Student: The target is a YlxR domain-containing protein from Cyanobacteriota: MSRLPQGYRRCIACRRLAHRQEFWRVIRLASTGAIALDQGEGRSAYLCPTVACFNQGRRKNRLGRALRSAIPDSVWVALEARLSVTICPSLSEGSDG

The starting antibody Fv is: VH: EVQLVQSGAEVKKPGESLKISCKGSGYSFTRYYIGWVRQMPGKGLEWMGIIHPGNSGTRYSPSFQGQVTISADKSITTAYLQWSSLKASDTAMYYCARLWKSLGSYAFDLWGQGTLVTVSS VL: DIVMTQTPLSSPVTLGQPASISCRSSQSGGSSADLYQTSWLQQRPGQPPRLLIYELVFLASGVPDRFSGSGAGTDFTLKISRVEAEDVGVYYCMQFLKNTFTFGGGTKVEIK

The two are predicted to dock like this:
Amino acid sequence: MSRLPQGYRRCIACRRLAHRQEFWRVIRLASTGAIALDQGEGRSAYLCPTVACFNQGRRKNRLGRALRSAIPDSVWVALEARLSVTICPSLSEGSDG
Amino acid sequence: EVQLVQSGAEVKKPGESLKISCKGSGYSFTRYYIGWVRQMPGKGLEWMGIIHPGNSGTRYSPSFQGQVTISADKSITTAYLQWSSLKASDTAMYYCARLWKSLGSYAFDLWGQGTLVTVSS
Amino acid sequence: DIVMTQTPLSSPVTLGQPASISCRSSQSGGSSADLYQTSWLQQRPGQPPRLLIYELVFLASGVPDRFSGSGAGTDFTLKISRVEAEDVGVYYCMQFLKNTFTFGGGTKVEIK
Repeated sequence: MSRLPQGYRRCIACRRLAHRQEFWRVIRLASTGAIALDQGEGRSAYLCPTVACFNQGRRKNRLGRALRSAIPDSVWVALEARLSVTICPSLSEGSDG
Repeated sequence: EVQLVQSGAEVKKPGESLKISCKGSGYSFTRYYIGWVRQMPGKGLEWMGIIHPGNSGTRYSPSFQGQVTISADKSITTAYLQWSSLKASDTAMYYCARLWKSLGSYAFDLWGQGTLVTVSS
Repeated sequence: DIVMTQTPLSSPVTLGQPASISCRSSQSGGSSADLYQTSWLQQRPGQPPRLLIYELVFLASGVPDRFSGSGAGTDFTLKISRVEAEDVGVYYCMQFLKNTFTFGGGTKVEIK
């Protein structure tokens, strides 16, 4: 495994290198083994918030393999829902001040 | 520790102005929206509006548009809720809450302790 | 306007027994994506609200796994598998839809 700059991760689908804040984080929780999004401690995998990477991660089960765990359908449905959410332009996502 | 700390309780008369505050600490303040929520005595929660502290962009609930002003000063990591002329019906507990900043997901994951505002003659 | 209707208004429960709280959104026939813009809050007596569940099903940090969320259509459910004394309080559903945050009216859980 090549060394990464601090705070940088690779998308499990397309392998893009970027700061972890640019990705969805999916976690197999150490405490329960359940799958959580964005919050928690445990084995983690990162995925670009794009249709292409969502589809590749789902079809090829890259996320399940990365986490060594079955991924509940509810996780895929939640991530898909994120792709379709529309918010007021004055509240743009990902903007840092 | 990550927290939102609100200004203290207020006792006011109708017609007076008021500005209450919500100070965020322990996290990157400009990365998260701040929302304001009203709870009238013995009643449920009502969303009033949200602000992006990084660009001061605001969005109000239709019920509160024109009734209050939401603002922020990112240099002191503080959001504000303001009335130009209070009414007795403004008597309530007011909470600030941090909106979880996720790519396409929204929940209020951190809450202030509340500011009780009492408006009476 | 979106209205979230919670039932029951009050849920007295024996310690150790399950509790189930329902929430219905007035927006009918929405896509499955709309279900996942739902969260649940707990407000203990004299305290501010606390996030319990986000995106319909995920437990917030520090929330015990006796809590669970589910939903179908416009109906959402919060379950507590075994009620403990610390679970006393008012529970609110919340939905983000049409750029609006809407809360349910609340359900009081108390020990009988």

Tutor: Every structure here, and the effect of every swap, is computed rather than measured.

Student: Numbering sequentially along the binder's heavy chain (HC) and light chain (LC), the first candidate has HC Arg31 to Tyr and LC Phe58 to Ile. The arginine touches target Gln21, and the phenylalanine lies against target Ala36, Leu37, Val75 and Ala78. Does the pair help or hurt?

Tutor: It hurts predicted binding. The binder gets no reliable placement, so its new contacts are unknown, and neither swap can be blamed alone.

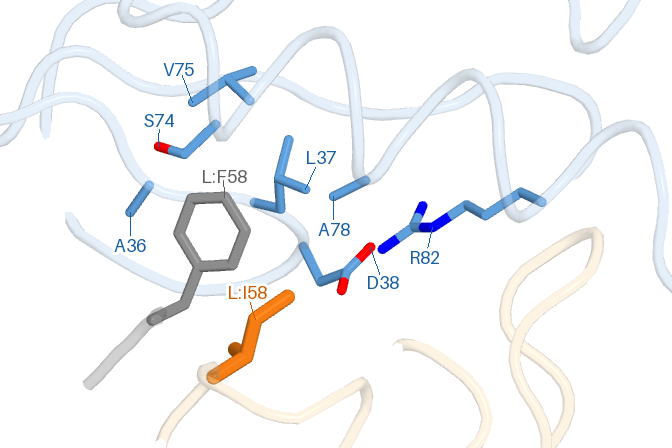
LC Phe58 to Ile near target Leu37, Val75 and Ala78, with the old side chain gray, the new one orange and target residues blue. Each close-up shows one of several predicted models, with close polar atoms joined by dashes; the text goes by what most predictions agree on, which may be fewer bonds.

Student: LC Ala33, in CDR-L1, rests against target Ala81. Hypothetically, would LC Ala33 to Ile make binding worse or better?

Tutor: Worse, in the prediction, with no dependable pose. A branched side chain may be too bulky so close to the target helix.

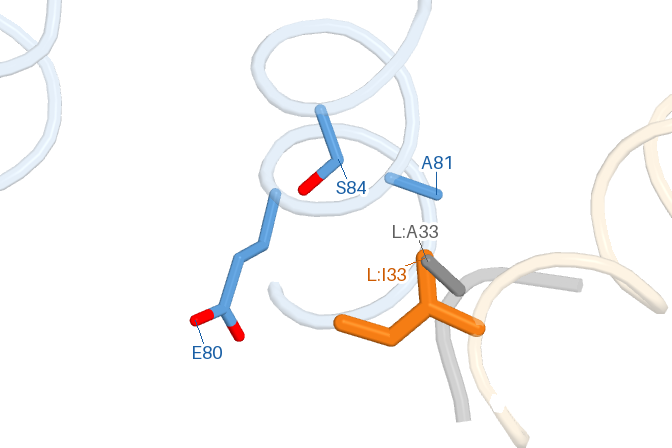
LC Ala33 to Ile beside target Glu80, Ala81 and Ser84.

Student: I'm thinking about HC Tyr33 to Ile with HC Gly104 to Asp. The tyrosine contacts target Leu91 and hydrogen-bonds to the backbone there and at Ser92; the glycine grazes target Arg82 and Val85. Worth it?

Tutor: Probably not; binding is predicted to fall, and the pose is uncertain. Isoleucine lacks the hydroxyl and aspartate may crowd CDR-H3, so either could be responsible.

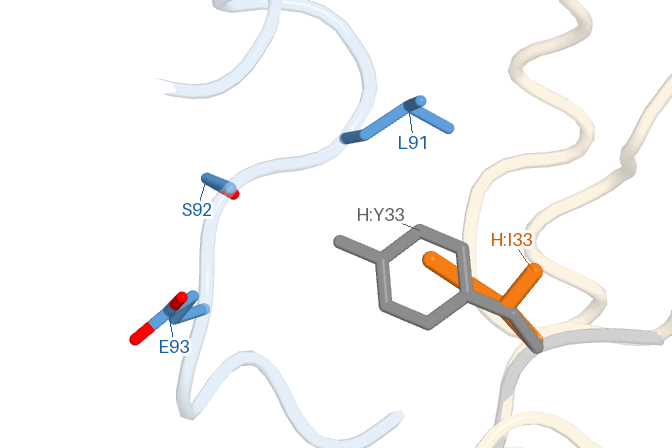
HC Tyr33 to Ile, overlaid on the earlier pose, near target Leu91 and Ser92.

Student: Does LC Phe58 to Gly, removing the CDR-L2 ring from target Ala36, Leu37, Val75 and Ala78, help or hurt?

Tutor: It's predicted to hurt. No trustworthy pose emerges, but glycine presumably leaves that hydrophobic patch between strand and helix uncovered.

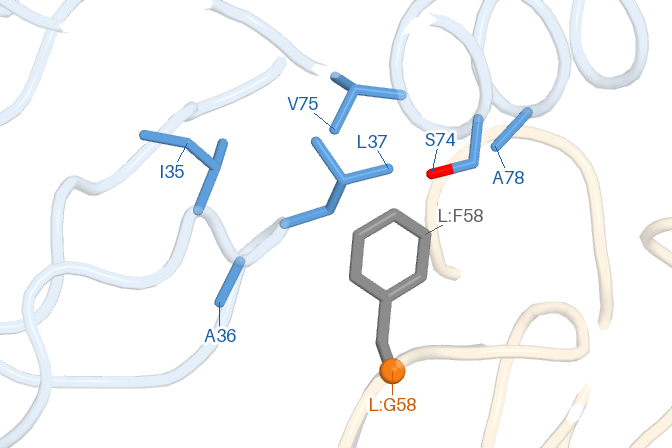
LC Phe58 to Gly, overlaid on the earlier pose, near target Leu37, Val75 and Ala78.

Student: LC Tyr36 lies along target Ser74, Val77 and Ala78, while framework LC Tyr54 hydrogen-bonds to the backbone of target Leu37. Would LC Tyr36 to Asn with LC Tyr54 to Asn be worse or better?

Tutor: Worse, as modelled, and the complex is too uncertain to read. Asparagine can form hydrogen bonds, but may lack the reach or broad surface needed at either site.

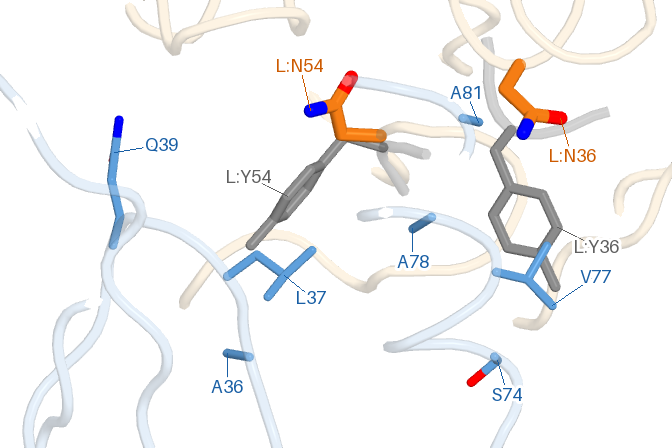
LC Tyr36 to Asn and LC Tyr54 to Asn near target Leu37, Ser74, Val77 and Ala78.

Student: HC Gly57 only brushes target Leu91. Is HC Gly57 to Tyr worth it, together with LC Tyr54 to Trp at that bond to target Leu37?

Tutor: Probably not; weaker binding is expected, with no clear placement. Tryptophan stays aromatic but drops the hydroxyl, though the added bulk in CDR-H2 could equally be the trouble.

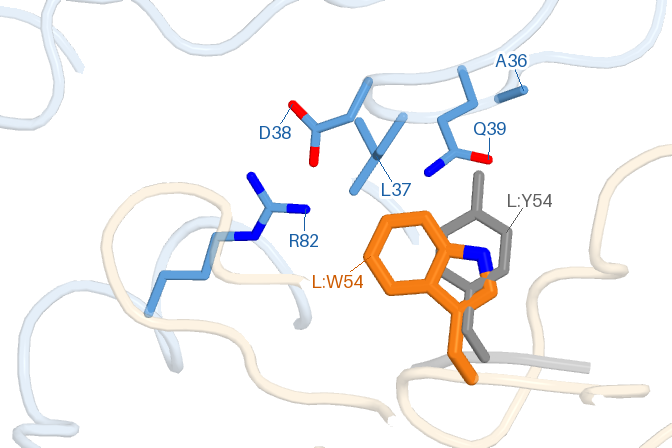
LC Tyr54 to Trp near target Leu37, Asp38 and Gln39.

Student: HC Arg59 leans on target Leu91. Does HC Arg59 to Tyr help or hurt when LC Tyr54 to Leu also replaces the partner of target Leu37?

Tutor: It hurts, by prediction, and the pose is unresolved. Every candidate replacing LC Tyr54 has lost ground, which suggests its hydrogen bond matters, but each carries another swap too.

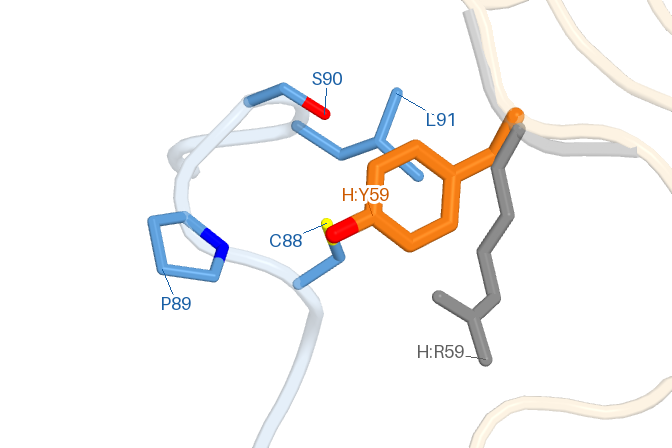
HC Arg59 to Tyr, overlaid on the earlier pose, near target Cys88 and Leu91.

Student: Hypothetically, would HC Gly104 to Ser alone, where the glycine skims target Arg82 and Val85, make binding worse or better?

Tutor: Worse, as computed. There are no reliable contacts to explain it. Perhaps even a small side chain doesn't fit, or the loop needs a backbone shape that glycine adopts most easily.

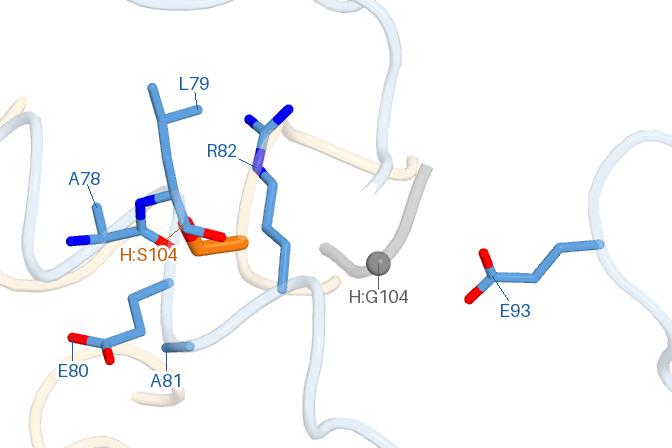
HC Gly104 to Ser, overlaid on the earlier pose, near target Ala81 and Arg82.

Student: How about HC Tyr33 to Trp, at the bonds to target Leu91 and Ser92, plus HC Gly104 to Val, beside target Arg82 and Val85? Worth it?

Tutor: Probably not; predicted binding drops, without a convincing pose. That fits a need for glycine, although the larger ring in CDR-H1 may contribute.

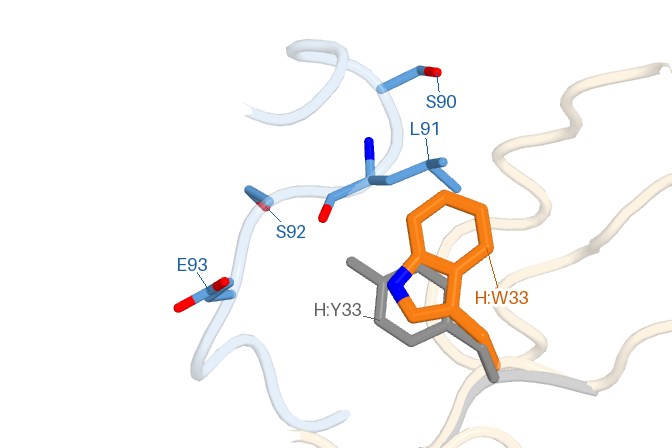
HC Tyr33 to Trp, overlaid on the earlier pose, near target Leu91 and Ser92.

Student: LC Ser32, in CDR-L1, just reaches target Val77. Does LC Ser32 to Met help or hurt?

Tutor: Neither, in the prediction. Methionine does settle against that valine, but the hydrophobic contact may only repay the cost of ordering a flexible side chain. The starting sequence remains the working design.

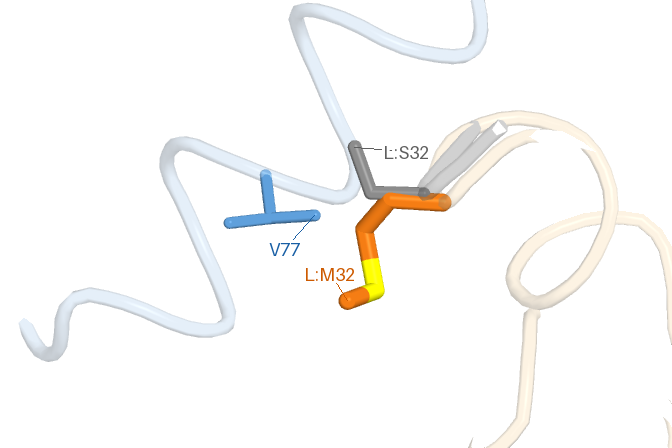
LC Ser32 to Met beside target Val77.

Student: HC Leu103, in CDR-H3, nestles against target Glu22, Phe23, Trp24 and Pro49, and its backbone hydrogen-bonds to that tryptophan. Would HC Leu103 to Tyr be worse or better?

Tutor: Neither better nor worse for modelled binding, so leucine stays. Tyrosine keeps the backbone bond and the packing with target Glu22 and Pro49, but not with Phe23 and Trp24. What it preserves may be the more important part.

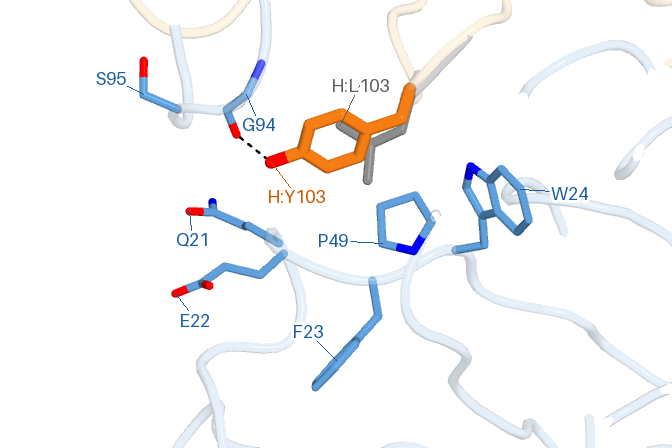
HC Leu103 to Tyr among target Glu22, Phe23, Trp24 and Pro49.

Student: I'm thinking about LC Gln37 to Arg, in CDR-L1, where the glutamine touches target Val85. Worth it?

Tutor: Probably, yes. A gain in binding is predicted. Arginine keeps that contact and hydrogen-bonds to target Ser84 and the backbone of Ala81, likely because its longer side chain brings donors within reach of the helix. LC Tyr54 also gains packing against target Leu37. The swap joins the working design.

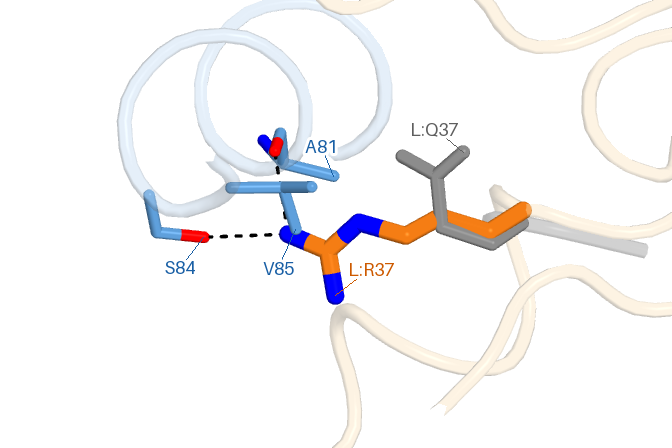
LC Gln37 to Arg beside target Ala81, Ser84 and Val85.

Student: HC Lys101, in CDR-H3, grazes target Ser95, and LC Phe101, in CDR-L3, has no lasting target contact. Does HC Lys101 to Ser with LC Phe101 to Tyr help or hurt?

Tutor: It helps predicted binding, and both are carried forward. The serine has no consistent target partner, the tyrosine only brushes target Ile87, and HC Ser102 loses its hydrogen bond to target Asp38. These contacts don't explain the gain, and neither swap can take sole credit.

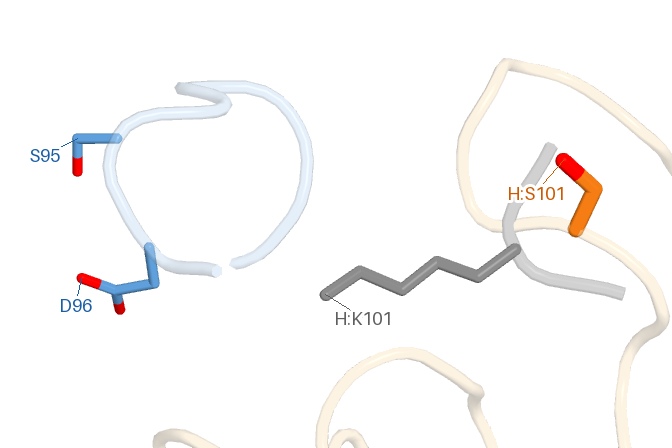
HC Lys101 to Ser near target Ser95 and Asp96.

Student: HC His52, in CDR-H2, makes glancing contact with target Leu91. Would HC His52 to Leu make binding worse or better?

Tutor: Neither, as computed. Leucine makes no sustained contact, so the histidine's light touch probably contributes little. The working design is unchanged.

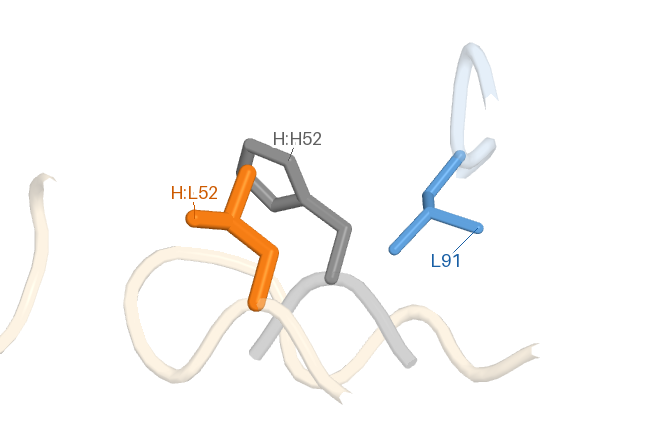
HC His52 to Leu near target Leu91.

Student: HC Arg31, in CDR-H1, now both touches target Gln21 and bonds to its backbone, while LC Tyr101 skims target Ile87. Is HC Arg31 to Glu with LC Tyr101 to Phe worth it?

Tutor: Probably not; binding is expected to weaken, so neither is kept. Glutamate hardly reaches target Gln21, and phenylalanine loses touch with the target. Glutamate cannot donate arginine's hydrogen bond and might be repelled by target Glu22, but the LC reversal could also matter.

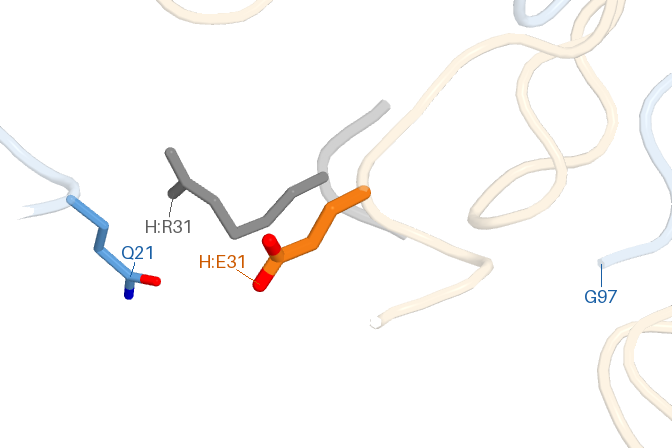
HC Arg31 to Glu near target Gln21 and Gly97.

Student: Does LC Phe58 to Val, at the patch of target Ala36, Leu37, Val75 and Ala78, help or hurt?

Tutor: It hurts predicted binding badly, leaving no credible pose, so phenylalanine stays. Alongside glycine, and isoleucine in its pair, this suggests the patch needs the ring's size and flat face, beyond mere hydrophobicity.

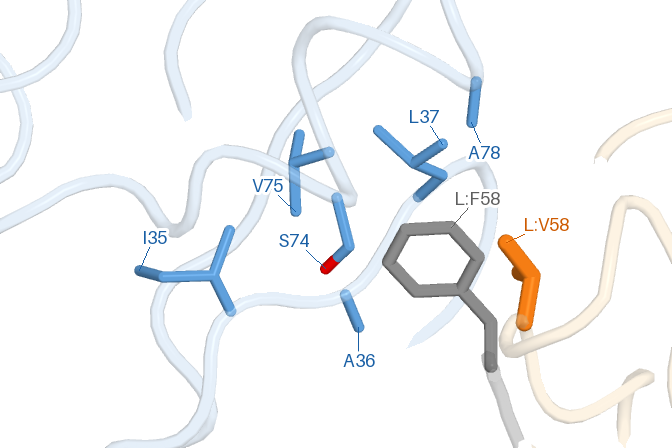
LC Phe58 to Val near target Leu37, Val75 and Ala78.

Student: HC Trp100, in CDR-H3, lies against target Asp38 and Gln39. Hypothetically, would HC Trp100 to Tyr make binding worse or better?

Tutor: Far better, in the prediction, and it is kept. Tyrosine retains that packing and hydrogen-bonds to the backbone of target Leu37, while its own backbone bonds to target Gln39. The slimmer, hydroxyl-tipped ring probably suits this polar edge. Elsewhere, HC Arg31 gains a salt bridge with target Glu22.

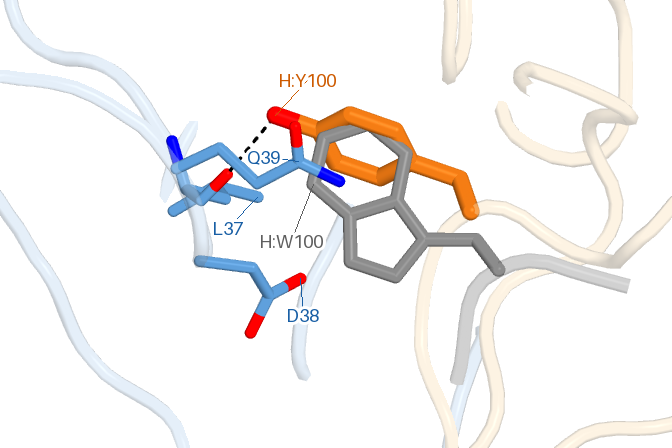
HC Trp100 to Tyr beside target Leu37, Asp38 and Gln39.

Student: Which design is best overall?

Tutor: The one combining HC Trp100 to Tyr, HC Lys101 to Ser, LC Gln37 to Arg and LC Phe101 to Tyr. It has a confidently modelled interface and is predicted to bind far better than the start: VH: EVQLVQSGAEVKKPGESLKISCKGSGYSFTRYYIGWVRQMPGKGLEWMGIIHPGNSGTRYSPSFQGQVTISADKSITTAYLQWSSLKASDTAMYYCARLYSSLGSYAFDLWGQGTLVTVSS VL: DIVMTQTPLSSPVTLGQPASISCRSSQSGGSSADLYRTSWLQQRPGQPPRLLIYELVFLASGVPDRFSGSGAGTDFTLKISRVEAEDVGVYYCMQFLKNTYTFGGGTKVEIK

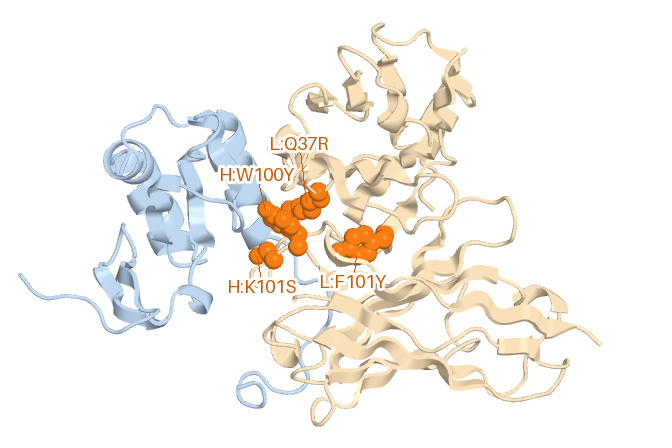
The whole final complex, with the target pale blue, the binder pale orange and side chains that differ from the start as orange spheres.

Student: So what does this target want from a binder?

Tutor: The predictions favor aromatic cover for its hydrophobic surfaces, most clearly LC Phe58 over target Leu37, Val75 and Ala78. LC Tyr36 lines the same helix, while HC Tyr106 and LC Phe96, both untested, cover target Val85 and Ile87. HC Tyr33 and HC Arg59 end up at target Ile87 rather than Leu91.

They also favor hydrogen-bond donors that reach the target's backbone: HC Tyr100 and LC Tyr54 at target Leu37, LC Arg37 at target Ala81, and HC Arg31 at target Gln21. Of these, only HC Tyr100 and LC Arg37 are supported by single swaps. HC position 103 bonds to target Trp24 through its backbone and accepts leucine or tyrosine.

The predictions argue against shrinking LC Phe58 or enlarging LC Ala33 and HC Gly104, and, less certainly, against replacing LC Tyr54 or HC Tyr33, or making HC position 31 acidic.